# Shaping a nanobody against an AAA family ATPase

A lone histidine sits in a loop between a strand and a helix on the target, an AAA family ATPase from Pseudomonadota. The loop offers polar partners, the strand offers backbone hydrogen bonds, and the helix runs from an acidic residue into a hydrophobic patch.

Target sequence: MHILITGAAGSGTSTLARAVAGATHARVLETDDFFWRPTEPPYQQKCDAGERAQALSSALHASGDTVVAGALMGWGHDLEHAFDLVVFLYLPTDLRLTRLKAREEQRFGKVDPEFLNWAAQYDAGTAEGRSLAGHRQWLGQRTCPVLRLEHDESVDDRLQQVLLARHAIVRVG

Starting nanobody: QVQLVESGGGLVQAEGSLRLSCLVSGDVPIPILMGWYRQAPGKQREFVARIFTTGDIKYADSVRGRFTISKDNSKKTLYLQMGSLQPEDTAVYYCRLSSLNEYWGQGTQVTVSS

The predicted pose of the binder on its target:
């Protein structure tokens, strides 16, 4: 079973993906590991669009149960339809920015204000890249079940909702 | 189409009680949990209580011991029994249903006078 966990930066996709993978003995894949070349410092050079899509597709099909965390809108039709369940995470902008600021401070010792400005524009859709409206439109184009988790709740509550949705899909199958 | 309709709100004096109801209509494909949230004027919507389909219950710290969530599956109804009400409990109370989609009711006003 292939599960995608997607949403805005700071919505908790990686944390939930690791929790789900732990509970289901699945492999975790992060889209950012395929989007960016591994430079020092990181996040400096994008991988070629065709190369990153093929690399993620190959990794996805190389093993059994897999949880992918991150955004892959526009990476290609076949990859975007390779999931049995899509989980969408939304949190209000203030909470997302608080979490991103804390994470950036812990990881890099500072916070890039341009990154926070970009992240703050998700709901309004005024920046390039991910937007709330774009995500919701993309979710409407899925042919698999979509679980929407759109408010502040614990990782454990989010995990239980994903596990219950996953269980129901397996039983119908 | 899935619809949630809250009822049972109103005006009550402090230390009073109210029982909220949330009627679910339509076919819910994969019910996961139901819950109550509230929003006071000028504040963000906040969690009050939720119950998973497995029966697991959680309360916000501010209402623990005063409020009781329950459901009647045969009537497709979620309840919130509210006791020892205080002016701080004044808000619009919303019913939530999590399935593959998330559904919300229109809300019911609870006003607690001192």
């Amino acid at each position: 079973m292939h599960i995608l966990i997607t949403g805005a930066a700071g919505s908790g996709t990686s944390t939930l993906a690791r929790a789900v993978a732990g509970a289901t003995h699945a492999r975790v894949l992060e889209t950012d590991d395929f989007f960016w070349r591994p430079t020092e410092p990181p996040y400096q050079q994008k991988c070629d669009a065709g190369e990153r899509a093929q690399a993620l597709s190959s990794a996805l099909h190389a093993s059994g149960d897999t949880v992918v965390a991150g955004a892959l809108m526009g990476w290609g039709h076949d990859l975007e339809h390779a999931f049995d369940l899509v989980v969408f995470l939304y949190l209000p902008t203030d909470l997302r920015l608080t979490r991103l600021k804390a994470r950036e401070e812990q990881r890099f010792g500072k916070v890039d204000p341009e990154f926070l400005n970009w992240a703050a524009q998700y709901d309004a859709g005024t920046a390039e890249g991910r937007s709330l409206a774009g995500h919701r439109q993309w979710l409407g184009q899925r042919t698999c079940p979509v679980l929407r988790l759109e408010h502040d709740e614990s990782v454990d509550d989010r995990l239980q909702q994903v596990l219950l949705a996953r269980h129901a899909i397996v039983r119908v199958g | 189409q899935v619809q949630l309709v809250e009822s049972g709100g109103g005006l009550v004096q402090a230390e009073g009680s109210l029982r909220l109801s949330c009627l679910v209509s339509g076919d819910v494909p994969i019910p996961i949990l139901m819950g109550w949230y509230r929003q006071a004027p000028g504040k963000q919507r906040e969690f009050v209580a939720r119950i998973f389909t497995t029966g697991d219950i959680k309360y916000a710290d501010s209402v623990r011991g005063r409020f009781t969530i329950s459901k009647d599956n045969s009537k497709k109804t979620l309840y919130l029994q509210m006791g020892s009400l205080q002016p701080e409990d004044t808000a619009v109370y919303y019913c939530r249903l999590s399935s593959l989609n998330e559904y919300w009711g229109q809300g019911t006003q609870v006003t607690v006078s001192s």

All structures and binding changes here come from computational prediction, not measurement. Residues are numbered sequentially along each chain, without an antibody numbering scheme.

The binder's CDR1 and CDR2 loops face the target helix, from Asp157 to Ala168. Its CDR3 follows the target strand around Arg148 and reaches the histidine, His151. Each round mutates the best design so far, called the baseline.

## The loops along the helix

Round 1 examines isoleucine 32 to phenylalanine, serine 99 to glycine and leucine 100 to glycine. Ile32 rests against target Gln161, Leu164 and Ala165, while Ser99 grazes Leu147. Leu100 meets target Pro145 and shares a backbone hydrogen bond with Arg148. Predicted binding is diminished, and no reliable pose emerges. The ring may crowd the helix, or the glycines may loosen CDR3.

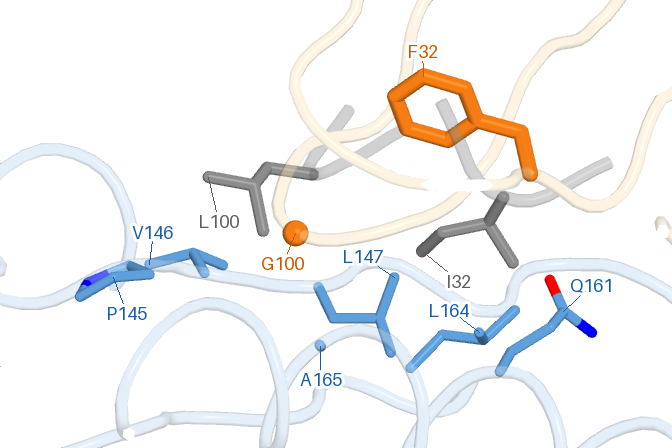
Isoleucine 32 to phenylalanine and leucine 100 to glycine, with old side chains gray, new ones orange and target residues, including Pro145 and Leu164, blue. Throughout, dashed lines are the polar contacts of just the one model drawn; the text goes by what most predictions agree on, which may be fewer bonds.

Round 2 combines isoleucine 30 to leucine, arginine 50 to aspartate and serine 98 to tyrosine. Ile30 touches target Ala168, Arg50 forms a salt bridge with Asp157, and Ser98 hydrogen-bonds to Gln161. The prediction is that these mutations may render the binder less potent than the baseline. Its placement becomes uncertain, and repulsion between the new aspartate and target Asp157 is one possible cause.

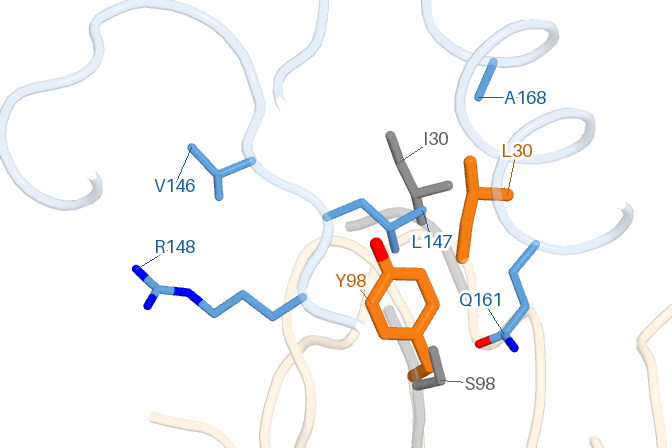
Serine 98 to tyrosine and isoleucine 30 to leucine, overlaid on the baseline pose near target Arg148, Gln161 and Ala168.

Round 3 changes only the partner of target Asp157, taking arginine 50 to asparagine. For this variant, computed binding strength shrinks, with no dependable pose. A short, neutral amide probably cannot replace arginine's reach and charge.

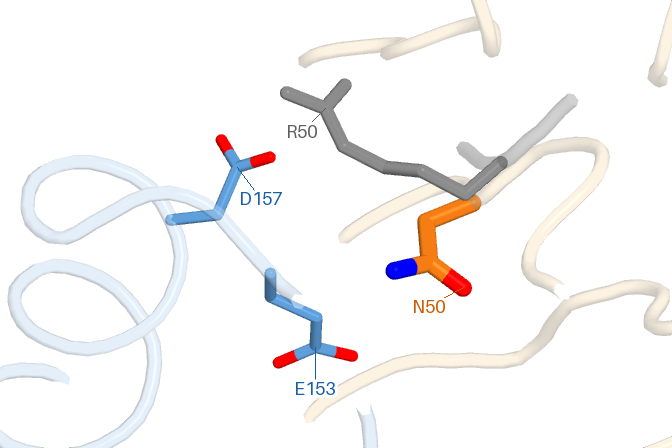
Arginine 50 to asparagine beside target Glu153 and Asp157.

Round 4 mutates proline 31 to isoleucine, at a CDR1 position with no lasting target contact. When it is introduced, the modelled complex is tighter, and Ile31 joins the baseline. The new residue makes no steady contact either. Elsewhere, binder Thr53 settles against target Leu164 and binder Glu102 against His151, while binder Ser98 and Asn101 lose their hydrogen bonds. Removing proline's backbone constraint may let the loops seat differently.

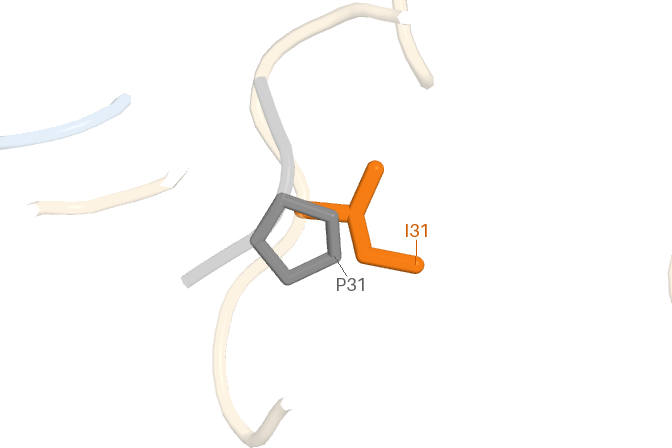
Proline 31 to isoleucine, with no target residue near enough to draw.

## Between the helix and the strand

Round 5 pairs isoleucine 32 to valine with leucine 100 to arginine. Ile32 lies on the target helix around Leu164, and Leu100 on target Pro145. Carrying both mutations, the binder is expected to attach far less firmly. It cannot be placed with confidence, but a trimmed helix contact and a charge on a nonpolar surface could each be costly.

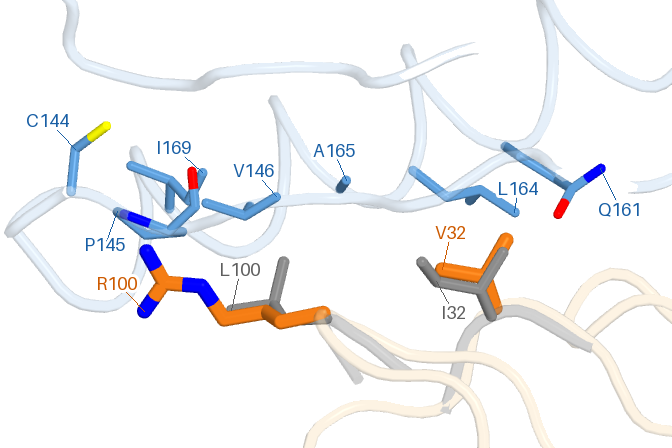
Isoleucine 32 to valine and leucine 100 to arginine, overlaid on the baseline pose near target Pro145 and Leu164.

Round 6 examines leucine 33 to serine, threonine 53 to methionine and lysine 58 to asparagine. In the baseline, Leu33 touches target Gln161, Thr53 touches Leu164, and Lys58 forms a salt bridge with Asp157. Predicted binding is greatly diminished, and the pose is unresolved. Lost packing, added bulk and lost charge may all contribute.

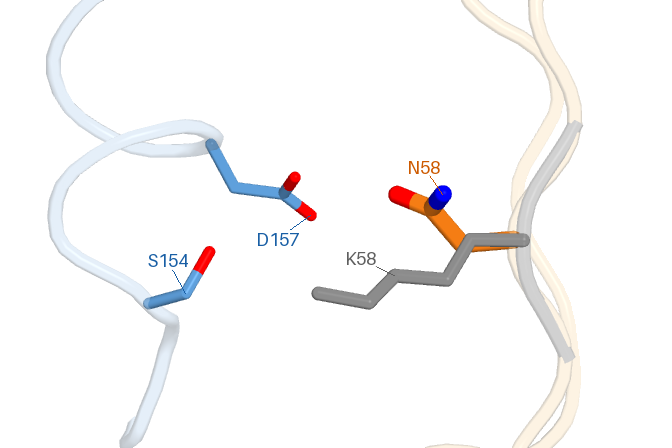
Lysine 58 to asparagine, overlaid on the baseline pose near target Ser154 and Asp157.

Round 7 takes leucine 100 to isoleucine, reshaping the side chain on target Pro145. As modelled, this may render the binder less potent. Ile100 keeps that contact and also reaches target Ala165, so the contacts do not explain the decline.

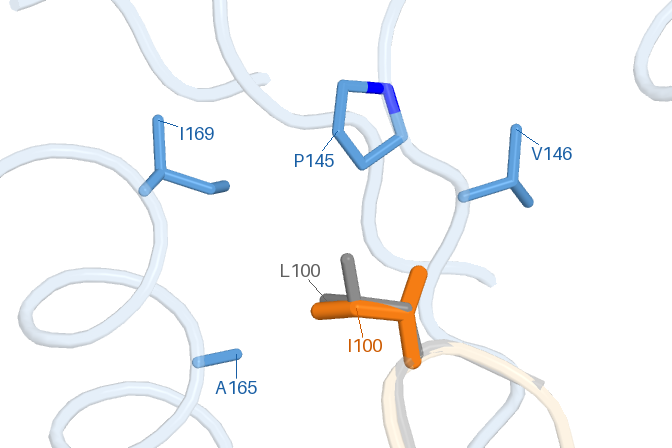
Leucine 100 to isoleucine among target Pro145, Val146, Ala165 and Ile169.

Round 8 changes serine 98 to proline, where the serine now only brushes target Leu147 and Gln161. For this variant, predicted binding strength shrinks sharply, and no trustworthy pose remains. Proline restricts the backbone and lacks an amide hydrogen, which may distort CDR3 beside the target strand.

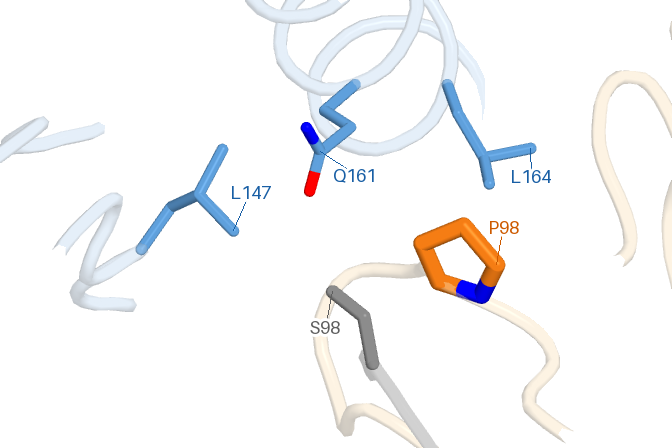
Serine 98 to proline near target Leu147, Gln161 and Leu164.

Round 9 joins isoleucine 32 to valine with arginine 50 to tyrosine, altering the packing around target Leu164 and the salt bridge to Asp157. With both introduced, the computed complex is much weaker and its geometry unclear. Each failing design so far with Val32 carries another mutation, so valine's share is unknown, while the lost charge echoes round 3.

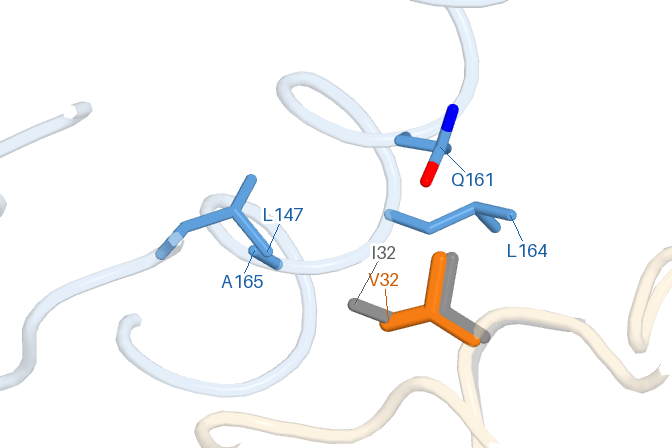
Isoleucine 32 to valine facing target Leu147, Gln161, Leu164 and Ala165.

## The histidine loop and the strand edge

Round 10 mutates arginine 96 to lysine. Arg96 lies against target His151 and forms a salt bridge with Glu153. Carrying lysine, the binder is predicted to attach far less firmly, with no settled pose. The charge is preserved, so the position probably needs arginine's longer reach or its flat guanidinium group, which can lie against a ring while pairing with a carboxylate.

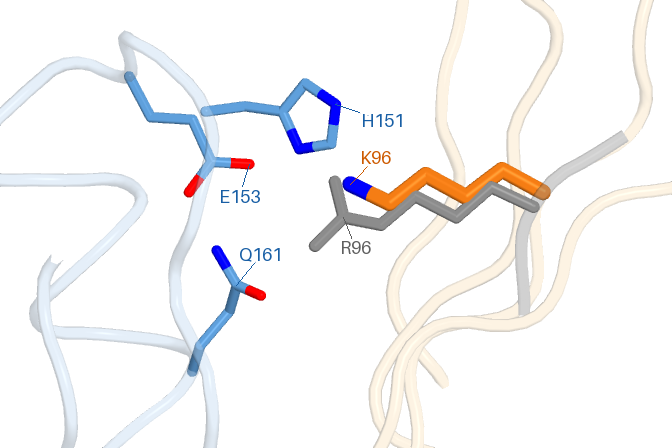
Arginine 96 to lysine beside target His151, Glu153 and Gln161.

Round 11 examines threonine 53 to isoleucine, leucine 100 to methionine and glutamate 102 to tyrosine. The original residues touch target Leu164, Pro145 and His151 respectively, with Glu102 also making a hydrogen bond there. Modelled binding is greatly diminished. Without a credible pose, the loss cannot be traced to any one change.

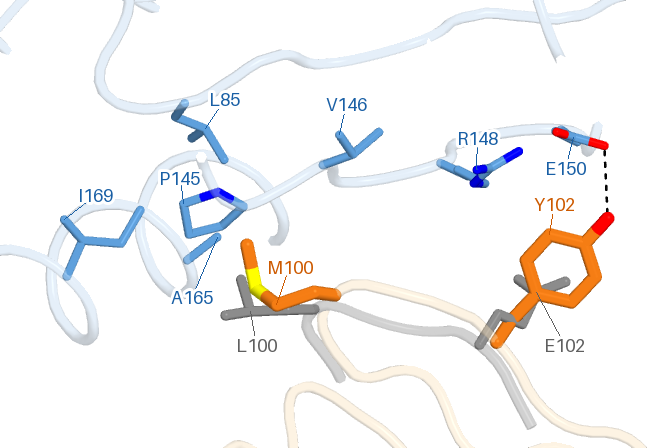
Leucine 100 to methionine and glutamate 102 to tyrosine near target Pro145, Arg148 and Glu150.

Round 12 combines proline 29 to serine with serine 98 to glutamine. Pro29 has no steady partner, and Ser98 only skims target Leu147 and Gln161. By prediction, the pair may render the binder far more potent, and both enter the baseline.

Gln98 hydrogen-bonds to the backbone of target Arg148, while Ser29 makes no lasting contact. Binder Leu100 adds packing against target Val146, binder Asn101 regains its bond to Arg148, and binder Lys58 loses its salt bridge. Glutamine's reach plausibly fastens CDR3 to the strand, although removing the proline may also help.

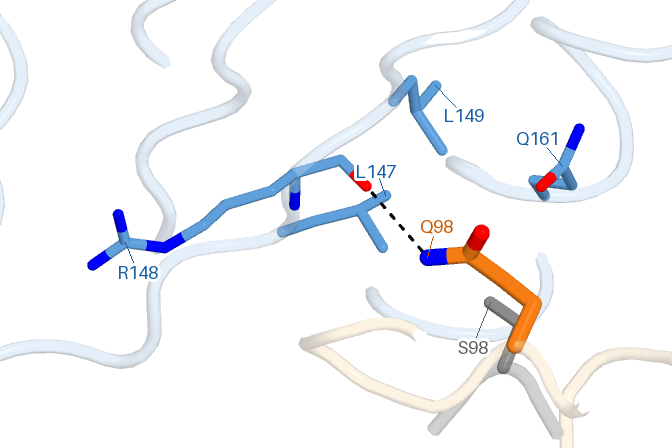
Serine 98 to glutamine alongside target Leu147, Arg148, Leu149 and Gln161.

Round 13 brings leucine 33 to serine, arginine 50 to histidine and glutamine 98 to tyrosine. The baseline residues engage target Gln161, Asp157 and the Arg148 backbone, respectively. For this variant, expected binding strength shrinks steeply, leaving the pose in doubt. The binder may be losing its hold on helix and strand together.

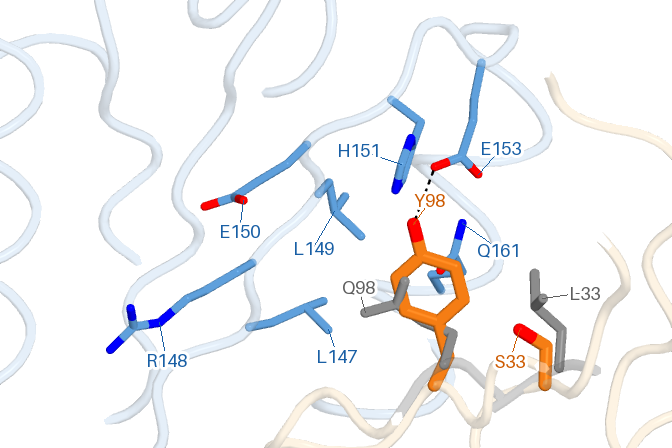
Glutamine 98 to tyrosine and leucine 33 to serine near target Arg148, His151 and Gln161.

## The face of the helix

Round 14 changes phenylalanine 52 to valine. The ring spans target Asp157, Gln160, Gln161 and Leu164. When valine is introduced, the predicted complex is much weaker. Val52 makes only glancing contact with target Gln160 and Leu164, suggesting that a small hydrophobic group cannot cover these successive helical turns.

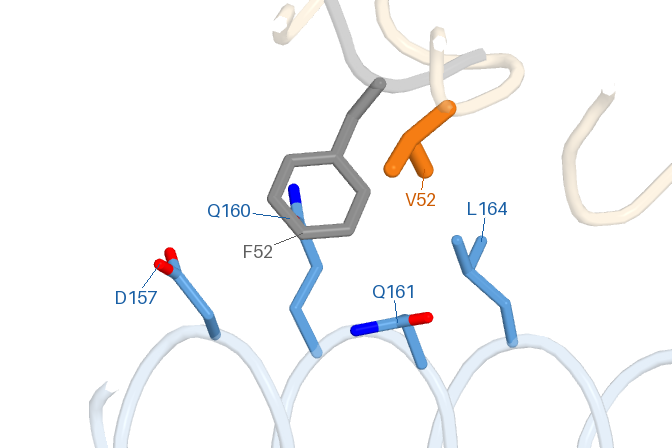
Phenylalanine 52 to valine opposite target Asp157, Gln160, Gln161 and Leu164.

Round 15 introduces isoleucine 30 to aspartate, isoleucine 32 to threonine and threonine 53 to lysine. Ile30 now rests on target Ala165 and Ala168, Ile32 on Gln161 and Leu164, and Thr53 on Leu164. Carrying these mutations, the binder is expected to attach far less firmly.

Asp30 has no steady contact, Thr32 retains only target Leu164, and Lys53 scarcely reaches it. Binder Tyr37 gains packing against target His151 and binder Arg96 a hydrogen bond to Gln161, but these do not compensate. Polar and charged groups probably suit this hydrophobic patch poorly.

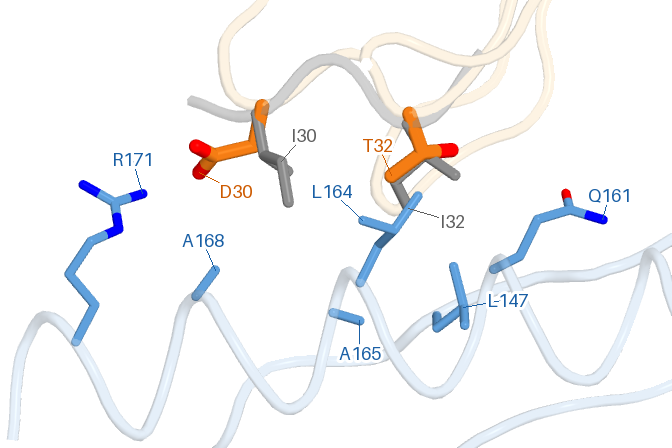
Isoleucine 32 to threonine and isoleucine 30 to aspartate near target Gln161, Leu164, Ala165 and Ala168.

## CDR3 along the strand

Round 16 examines leucine 100 to tyrosine, asparagine 101 to glutamine and glutamate 102 to serine. Leu100 covers target Pro145, Val146 and Leu147 and pairs with the Arg148 backbone. Asn101 hydrogen-bonds to target Arg148, and Glu102 both bonds to and leans on His151. Predicted binding is enhanced, and all three mutations pass into the baseline.

Tyr100 keeps leucine's contacts, Gln101 and Ser102 only brush their partners, and binder Arg96 gains a hydrogen bond to target His151. The ring may cover the strand better, or removing glutamate may free Arg96 to engage the histidine; the round cannot separate these ideas.

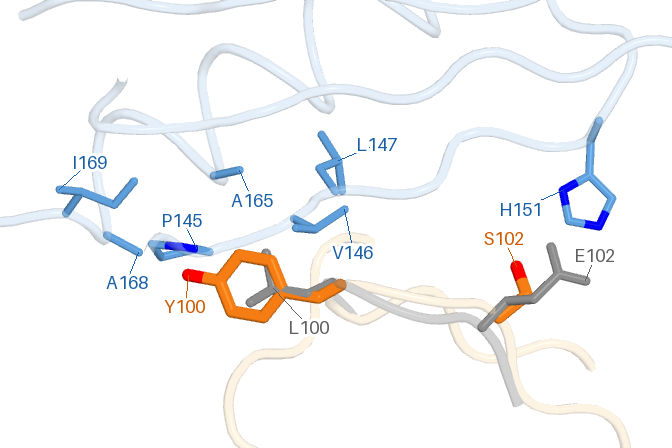
Leucine 100 to tyrosine and glutamate 102 to serine with target Pro145, Val146, Leu147 and His151.

Round 17 combines arginine 50 to tyrosine, arginine 96 to lysine and tyrosine 100 to arginine. Arg50 pairs with target Asp157, Arg96 with His151 and Glu153, and Tyr100 lies along the strand. As computed, the mutations may render the binder far less potent, and no convincing pose is found. Lys96 is harmful alone in round 10, and the other changes may add to its cost.

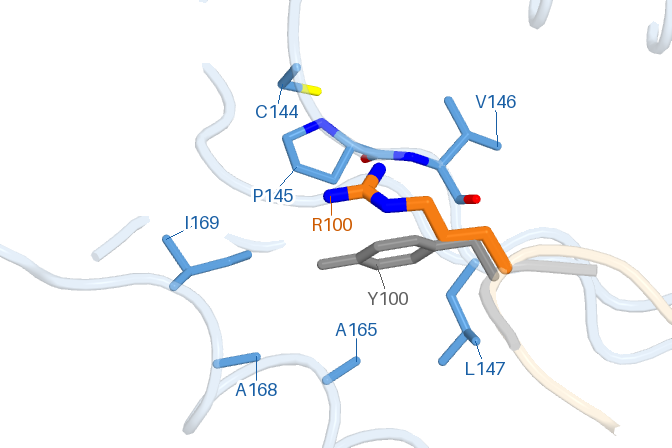
Tyrosine 100 to arginine, overlaid on the baseline pose near target Pro145, Val146 and Leu147.

## The whole interface

The best design is the baseline from round 16, carrying Ser29, Ile31, Gln98, Tyr100, Gln101 and Ser102. It is predicted to bind far better than the starting nanobody, with a confidently modelled interface.

Final sequence: QVQLVESGGGLVQAEGSLRLSCLVSGDVSIIILMGWYRQAPGKQREFVARIFTTGDIKYADSVRGRFTISKDNSKKTLYLQMGSLQPEDTAVYYCRLQSYQSYWGQGTQVTVSS

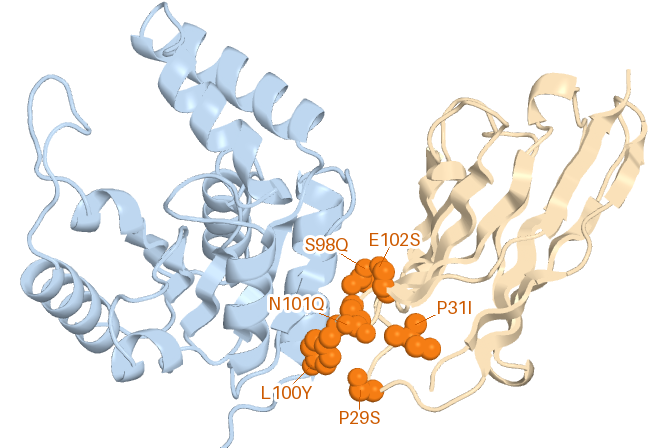
The final complex, with the target pale blue, the binder pale orange and side chains that differ from the start shown as orange spheres.

On the target helix, the predictions favor binder Arg50 opposite Asp157 and a broad ring, Phe52, across the neighboring turns. Binder Ile32, Leu33 and Thr53 complete the uncharged packing around target Gln161 and Leu164, though none is tested alone. At target His151 and Glu153, they favor arginine at binder position 96, with framework Trp104 also resting against the histidine.

Along the strand, they favor binder Gln98 reaching the target Arg148 backbone and Tyr100 covering Pro145 to Leu147, although each arrives with other mutations. They also favor isoleucine over proline at binder position 31, outside the contact surface, while the hydrogen bonds from positions 101 and 102 appear dispensable.

The changes to avoid in the binder, by these predictions, are removing the positive charge at 50, shrinking the ring at 52, and placing lysine at 96, proline at 98 or isoleucine at 100. With less certainty, they also argue against charged side chains facing the target's nonpolar surfaces around Pro145 and Leu164.